# Fitting a minibinder to a YCII-related protein

The surface this binder covers is mostly one face of a helix, where valine and alanine side chains lie between charged and polar neighbours. It belongs to a YCII-related domain-containing protein from an Actinomycetes bacterium.

Target sequence: MLAARRPRSFVVFISLLSYSREIADDDPLHRAHVAFVVEHINASRFLSAGKRPGINGGCLIVYGDDEQETRALLDQDPYVIDGVATYELHHVTVSLADPKSSLAG

Starting binder, 89 residues: GLSEEEEAALLFEELMEVYRSNSEFSRVLSRILKNLKERAREAEDEEEREEIRRSYFENFSLMVRAFMGGDLTEEQLKELFERFLEAAQ

Here is the predicted structure of the unmutated complex.
């Protein structure tokens, strides 16, 4: 009877991260960053995470409709706390989406 | 040399040592497992269930590579995942 409910959002935030240096895979900072990202994906706070080809940086697609709350979450990223990453945050109203995607309201 | 089975068992023991000693690692892996079980139970067919397992395997693999080393092969990671799922039953 009870169905699991996916978060519905006609609004998402896109975070474009830029890193000031290369971070080695075995660096404790990288380890902490990975744990942060994977945790929030699995808590349904992040929709997706990826790398930006040609840029030393990444991209997070984040559920939410409040910029201040979103920034408070993203500021807890160990990369941001350390200062190796900065990010630009873009508020996006989803106008059209694949009917099968989580972005189809 | 070690056989494939012996090597897999040693790797799994290393995974379980990190799991027991590192609360961040164990918390995230436990959440992955919980979500996998919930989503797999809700899947409509076996194809959807396999897609769900593959997605959570990717999350698991990223954590394991970060905490145990980046030179683990996909085959080693699949074996670790299977053993982890069995151990959690």
């Amino acid at each position: 009877m009870l169905a699991a409910r996916r978060p519905r959002s006609f609004v998402v935030f896109i975070s474009l991260l830029s890193y000031s240096r290369e971070i080695a895979d075995d660096d404790p900072l990288h380890r902490a960053h990975v744990a942060f990202v994977v945790e929030h994906i699995n808590a349904s706070r992040f929709l997706s995470a990826g790398k930006r080809p040609g840029i030393n940086g990444g991209c997070l697609i984040v559920y939410g409709d409040d910029e201040q709350e979103t920034r408070a979450l993203l500021d807890q990223d160990p990369y941001v706390i350390d200062g190796v990453a900065t990010y630009e945050l873009h508020h996006v109203t989803v106008s059209l989406a694949d009917p099968k995607s989580s972005l189809a309201g | 040399g070690l056989s494939e089975e012996e090597e897999a068992a040693l790797l799994f023991e290393e995974l379980m040592e990190v799991y027991r000693s590192n609360s961040e690692f164990s918390r995230v892996l436990s959440r992955i497992l919980k979500n996998l079980k919930e989503r797999a139970r809700e899947a409509e067919d076996e194809e959807e269930r396999e897609e769900i397992r593959r997605s959570y395997f990717e999350n698991f693999s990223l954590m394991v590579r970060a905490f145990m080393g980046g030179d683990l092969t996909e085959e080693q990671l699949k074996e670790l995942f299977e053993r982890f799922l069995e151990a959690a039953q």

The binder's helix 3 rests on target R31, V34, A35 and V38, while its helix 2 runs from target A35 past E39 to N42. All structures and outcomes here are computed, and none is confirmed by experiment. Each mutant is built from, and compared with, the best design so far, called the parent.

## 1. N35A and F67Y

Problem: Do N35A and F67Y make the association less stable?

Solution: Yes, it is predicted to be far less stable. Binder N35 hydrogen-bonds to the backbone of target N42, and binder F67 lies against target R31 and A35. The mutant has no reliable pose, and either swap could be responsible.

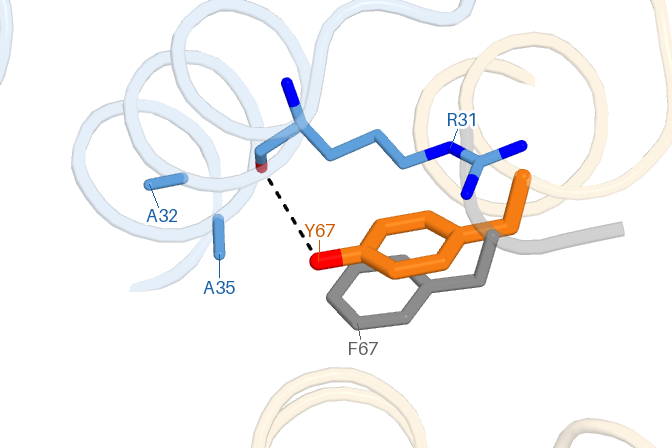
F67Y beside target R31, A32 and A35, with the old side chain gray, the new one orange and target residues blue. The close-ups each come from a single predicted structure, whose polar contacts are dashed; the text goes by what most predictions agree on, which may be fewer bonds.

## 2. E7K, I32L and M63V

Problem: Do E7K, I32L and M63V hurt binding?

Solution: Yes, predicted binding suffers badly. Binder E7 and I32 make little or no contact, but M63 spans target V34, A35 and V38. Valine may be too short for that patch, though no clear pose emerges to check.

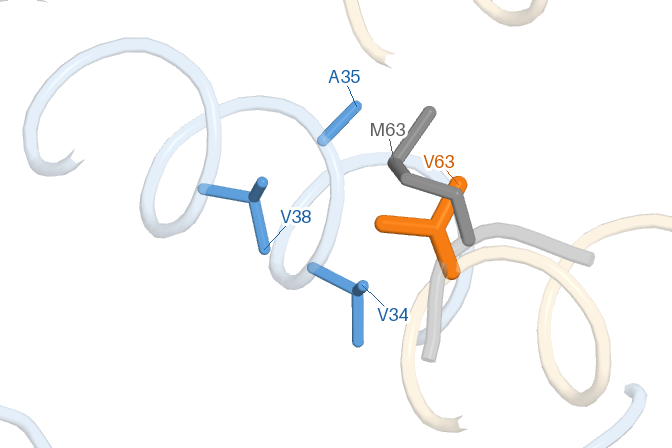
M63V beside target V34, A35 and V38.

## 3. E24K, M63R and A66G

Problem: Will the E24K, M63R, A66G mutant bind worse?

Solution: Yes, far worse in the prediction, with its placement uncertain. Binder E24 touches target A35, while M63 and A66 cover target V34. Arginine brings charge to a nonpolar patch and glycine can loosen a helix, so both are plausible liabilities.

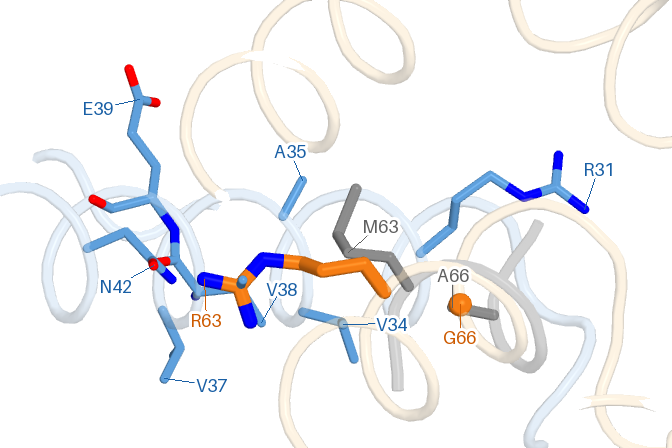
M63R and A66G overlaid on the parent's pose, near target R31, V34, A35 and V38.

## 4. N35H, E42Y and L62F

Problem: Do N35H, E42Y and L62F destabilize the complex?

Solution: Yes, predicted stability falls sharply, leaving no dependable pose. Binder E42 has no steady contact, but N35 meets target N42 and binder L62 meets target V38. Bulkier rings may fit poorly at either spot.

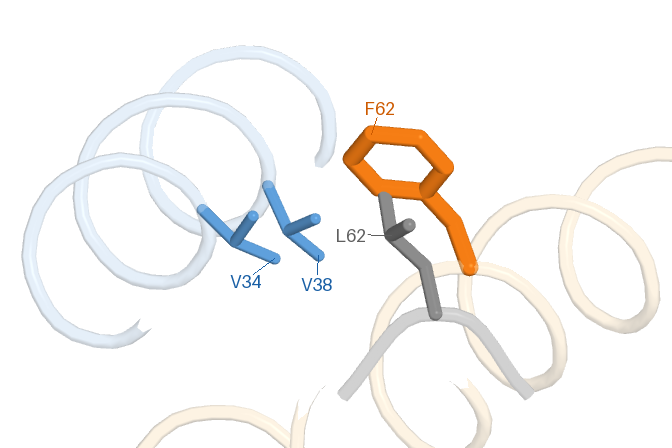
L62F beside target V34 and V38.

## 5. F67Y and G70S

Problem: Do F67Y and G70S weaken binding?

Solution: Yes, modelled binding weakens, and the pose becomes uncertain. Tyrosine adds a hydroxyl to the ring lying on target R31 and A35. Binder G70 makes no lasting contact, but replacing it could strain its loop.

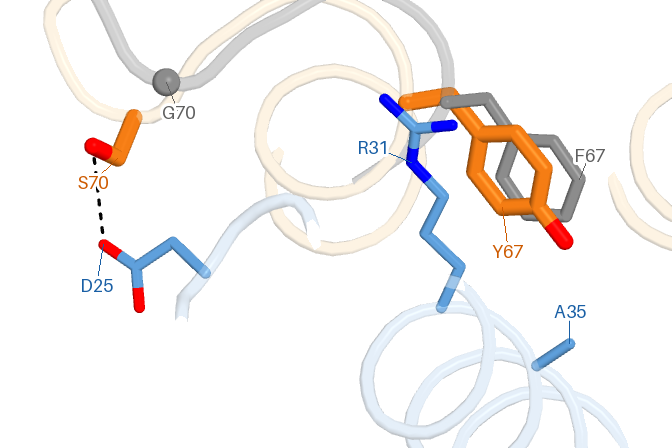
F67Y and G70S with target D25, R31 and A35.

## 6. R27K, L62E and F67Y

Problem: Is the R27K, L62E, F67Y mutant going to bind worse?

Solution: Yes, it is expected to bind far worse. The swaps shorten the salt-bridge partner of target E39, put charge beside target V38 and alter the ring against target R31. Without a trustworthy pose, the cause stays open.

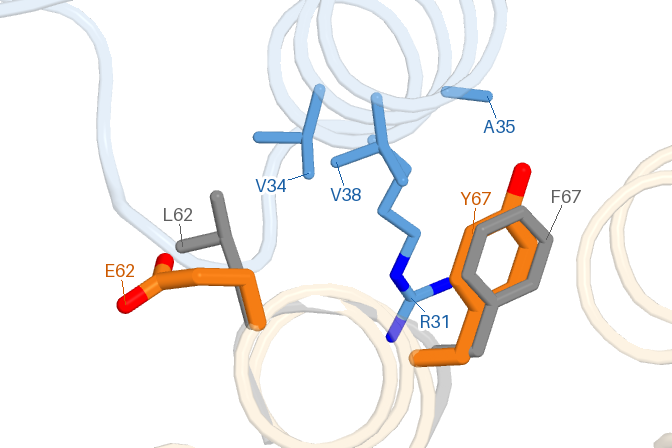
F67Y and L62E with target R31, V34, A35 and V38.

## 7. I32L and L62E

Problem: Do I32L and L62E make the association less stable?

Solution: No, it is predicted to be more stable, and this mutant becomes the parent. Binder position 32 still only grazes target V38 and N42, while position 62 leaves target V38 and brushes V34. The backbone of binder V28 gains a hydrogen bond to target N42, as binder N59 loses its hold on target V38 and N42. This trade does not clearly explain the gain.

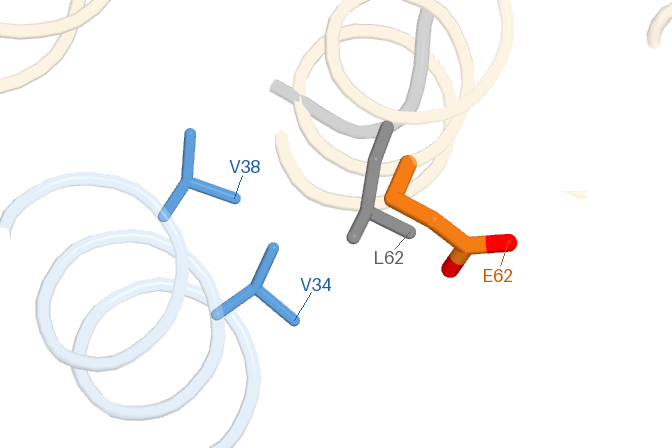
L62E beside target V34 and V38.

## 8. R27K, V28L and E62L

Problem: Do R27K, V28L and E62L hurt binding?

Solution: Yes, computed binding drops steeply, and no pose is convincing. Binder V28 nestles against target V38 and E39, where leucine may crowd the fit. Lysine could also disturb the salt bridge to target E39, and E62L undoes an inherited swap.

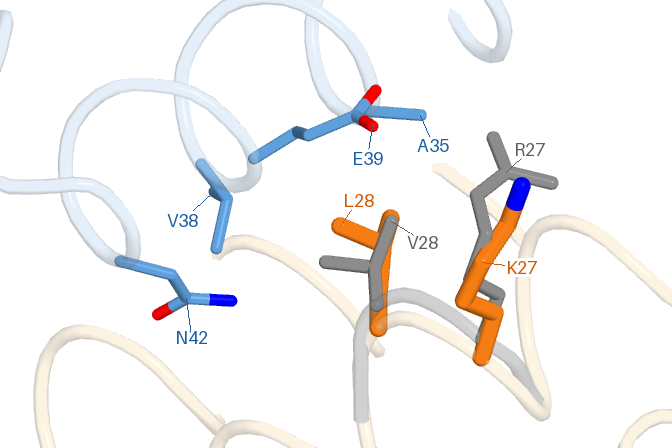
V28L and R27K overlaid on the parent's pose, near target A35, V38, E39 and N42.

## 9. L15I and R31G

Problem: Will the L15I, R31G mutant bind worse?

Solution: Yes, it is predicted to bind worse. Binder R31 leans on target N42, which glycine hardly reaches. That loss may matter, though L15I, in helix 1 and without steady target contact, could act through the fold.

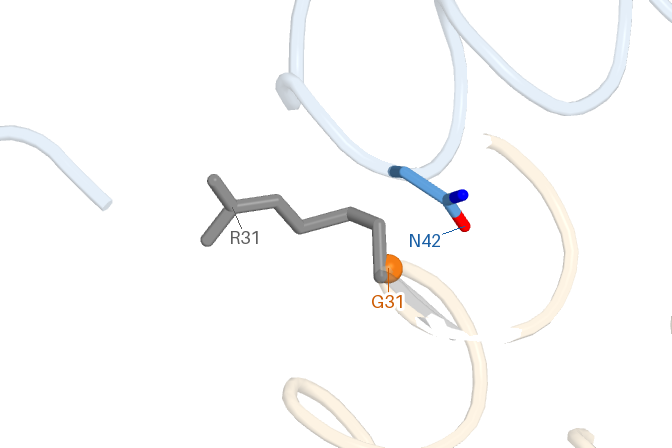
Binder R31G beside target N42.

## 10. R31G, N35A and Y56T

Problem: Do R31G, N35A and Y56T destabilize the complex?

Solution: No, predicted stability rises greatly, and all three swaps pass into the new parent. Binder A35 rests against target N42, replacing asparagine's hydrogen bond, while binder G31 only skims it and position 56 stays off the interface. Binder R39 now hydrogen-bonds to the backbone of target I41 and N42, and binder V28 reaches target A35. Smaller side chains may let helix 2 settle closer, but no single swap can take the credit.

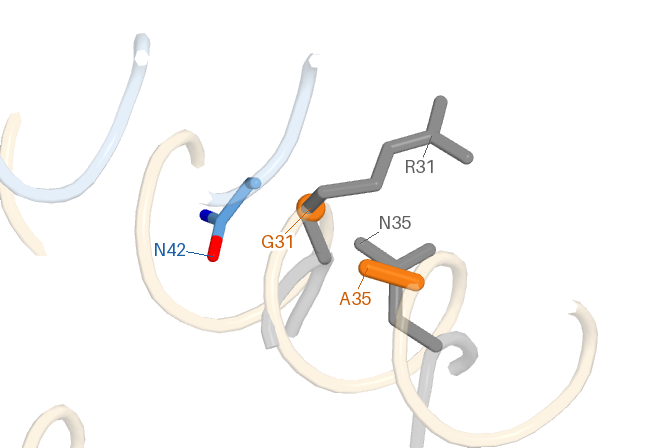
Binder N35A and R31G beside target N42.

## 11. L32K and E62D

Problem: Do L32K and E62D weaken binding?

Solution: Yes, modelled binding is much weaker, with no settled pose. Binder L32 and E62 only brush target N42 and V34, respectively, so direct contacts explain little. Lysine might upset packing within the binder.

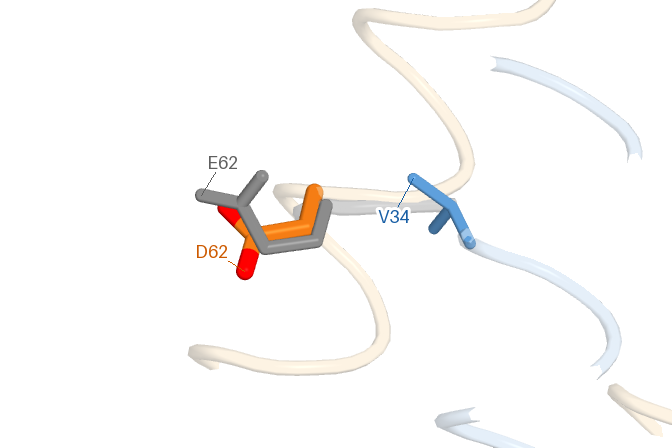
E62D overlaid on the parent's pose, beside target V34.

## 12. R27Y, L32I and R39K

Problem: Is the R27Y, L32I, R39K mutant going to bind worse?

Solution: Yes, far worse by prediction. Tyrosine touches target E39 but cannot form a salt bridge, and binder V28 loses that residue too. Lysine keeps none of arginine's hydrogen bonds to target I41, N42 and S44. New packing between binder I32 and target V38 apparently cannot compensate.

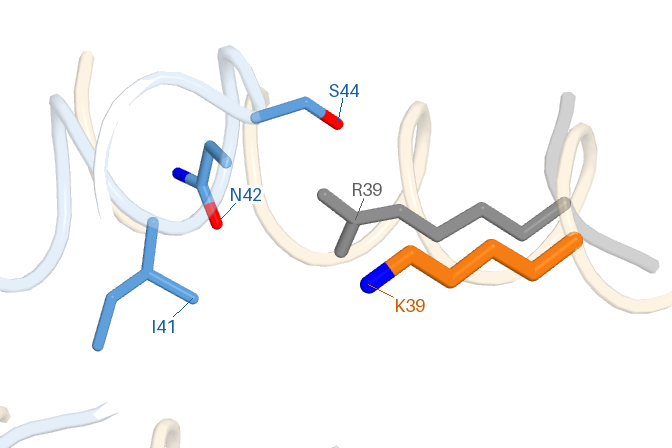
R39K beside target I41, N42 and S44.

## 13. R39N and F67L

Problem: Do R39N and F67L make the association less stable?

Solution: Yes, computed stability plunges, and the placement is unreliable. Asparagine is probably too short to reach target I41, N42 and S44, while leucine offers target R31 and A35 less surface than a ring.

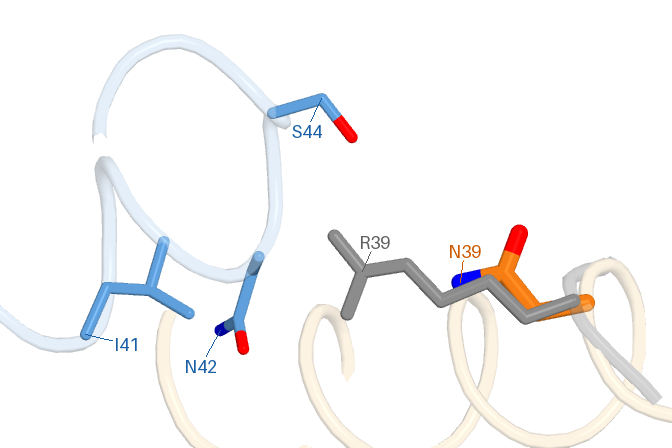
R39N overlaid on the parent's pose, near target I41, N42 and S44.

## 14. E24Q, A35R and F67Y

Problem: Do E24Q, A35R and F67Y hurt binding?

Solution: Yes, they hurt predicted binding. Binder Q24 keeps its contact with target A35, but binder Y67 retains only target R31. The new arginine hydrogen-bonds to target S44 and the N42 backbone, while binder R39 loses its bonds to the target backbone. Despite contacts gained elsewhere, the arginines may be competing for one site.

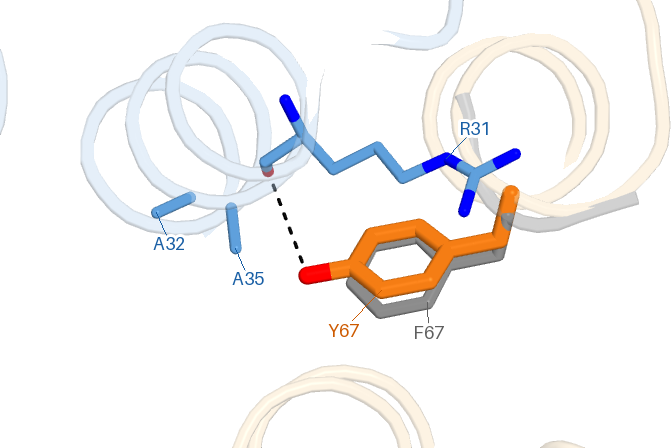
F67Y beside target R31, A32 and A35.

## 15. E24I, L32F and A35L

Problem: Will the E24I, L32F, A35L mutant bind worse?

Solution: Yes, much worse binding is expected, and no credible pose appears. Isoleucine puts a branched side chain beside target A35, and the other swaps add bulk near target N42, possibly pushing helix 2 away.

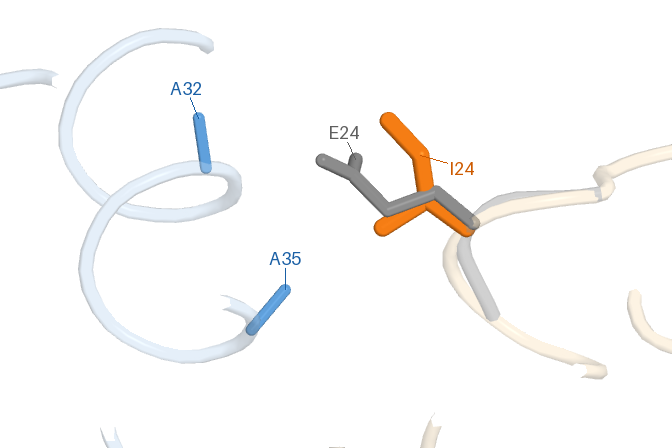
E24I overlaid on the parent's pose, beside target A32 and A35.

## 16. L32S, M63I and A66V

Problem: Do L32S, M63I and A66V destabilize the complex?

Solution: Yes, the modelled complex is far less stable. Serine gains a hydrogen bond to target N42 and valine adds contact with target H30. However, isoleucine covers only target V38, where methionine also covers V34 and A35, a loss that may outweigh those gains.

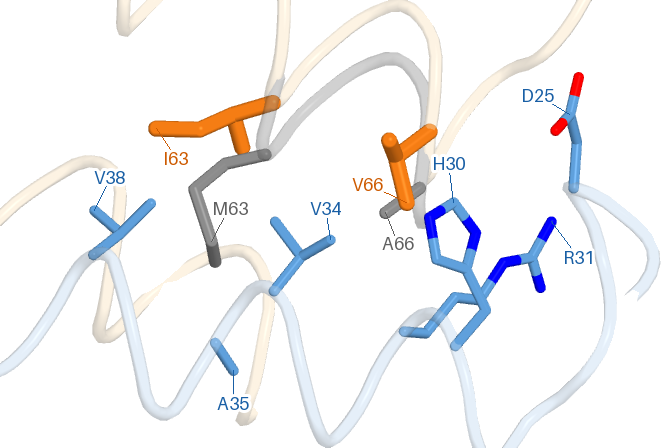
A66V and M63I with target H30, R31, V34, A35 and V38.

## 17. R27M and E62A

Problem: Do R27M and E62A weaken binding?

Solution: Yes, predicted binding weakens greatly, and the pose is in doubt. Methionine has no charge to pair with target E39. That seems the likelier cause, since binder E62 only skims target V34, but the swaps are not tested separately.

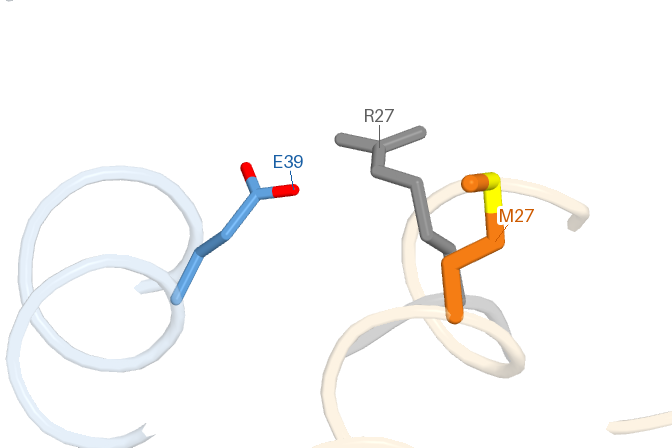
R27M overlaid on the parent's pose, beside target E39.

## 18. E24S and A35G

Problem: Is the E24S, A35G mutant going to bind worse?

Solution: Yes, it is predicted to bind far worse. Serine scarcely reaches target A35, and glycine loses alanine's contact with target N42. Binder G31 and L32 gain contacts, but hydrogen bonds vanish between binder V28 and target N42, and between binder R39 and target I41 and S44. These swaps may trim too much.

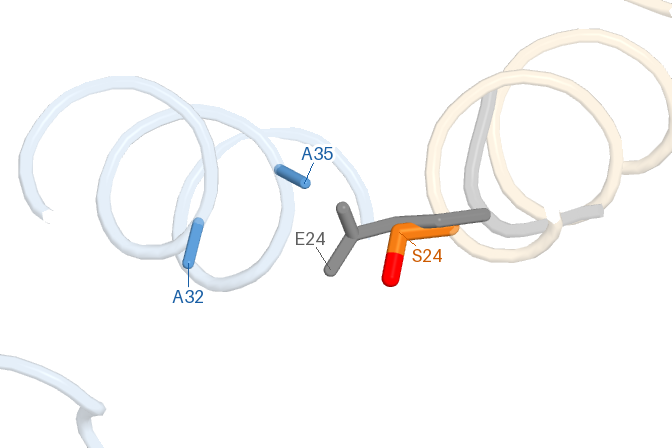
E24S beside target A32 and A35.

## 19. R27E, L32F and R39N

Problem: Do R27E, L32F and R39N make the association less stable?

Solution: Yes, computed stability is far lower, with no reliable pose. Glutamate would probably repel target E39, phenylalanine adds bulk near target N42, and asparagine likely falls short of target I41 and S44.

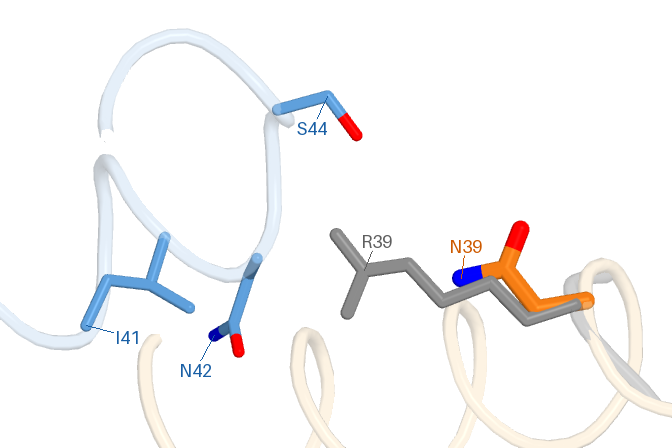
R39N overlaid on the parent's pose, near target I41, N42 and S44.

## What this target wants

The best design is mutant 10, which carries R31G, I32L, N35A, Y56T and L62E and is predicted to bind far better than the start.

Final binder: GLSEEEEAALLFEELMEVYRSNSEFSRVLSGLLKALKERAREAEDEEEREEIRRSTFENFSEMVRAFMGGDLTEEQLKELFERFLEAAQ

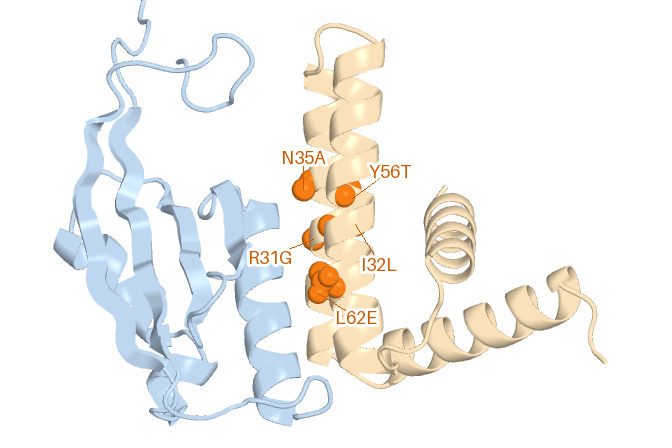
The final complex, with the target pale blue, the binder pale orange and side chains that differ from the start as orange spheres.

Every mutant combines swaps, so preferences at single positions are inferences. On binder helix 3, the predictions favor a long, flexible M63 across target V34, A35 and V38, a small A66 against target R31 and V34, and the nonpolar ring of F67 over target R31 and A35.

On binder helix 2, they favor E24 against target A35 and compact residues at 28, 31 and 35, with alanine preferred at 35. Arginines flank that compact stretch: binder R27 pairs with target E39, and binder R39 hydrogen-bonds to target I41, N42 and S44.

The predictions also favor keeping binder L32 and E62, although their contacts are light. They disfavor replacing either arginine, putting branched or charged side chains at binder position 63, using tyrosine or leucine at 67, and adding bulk at 28, 32 or 35.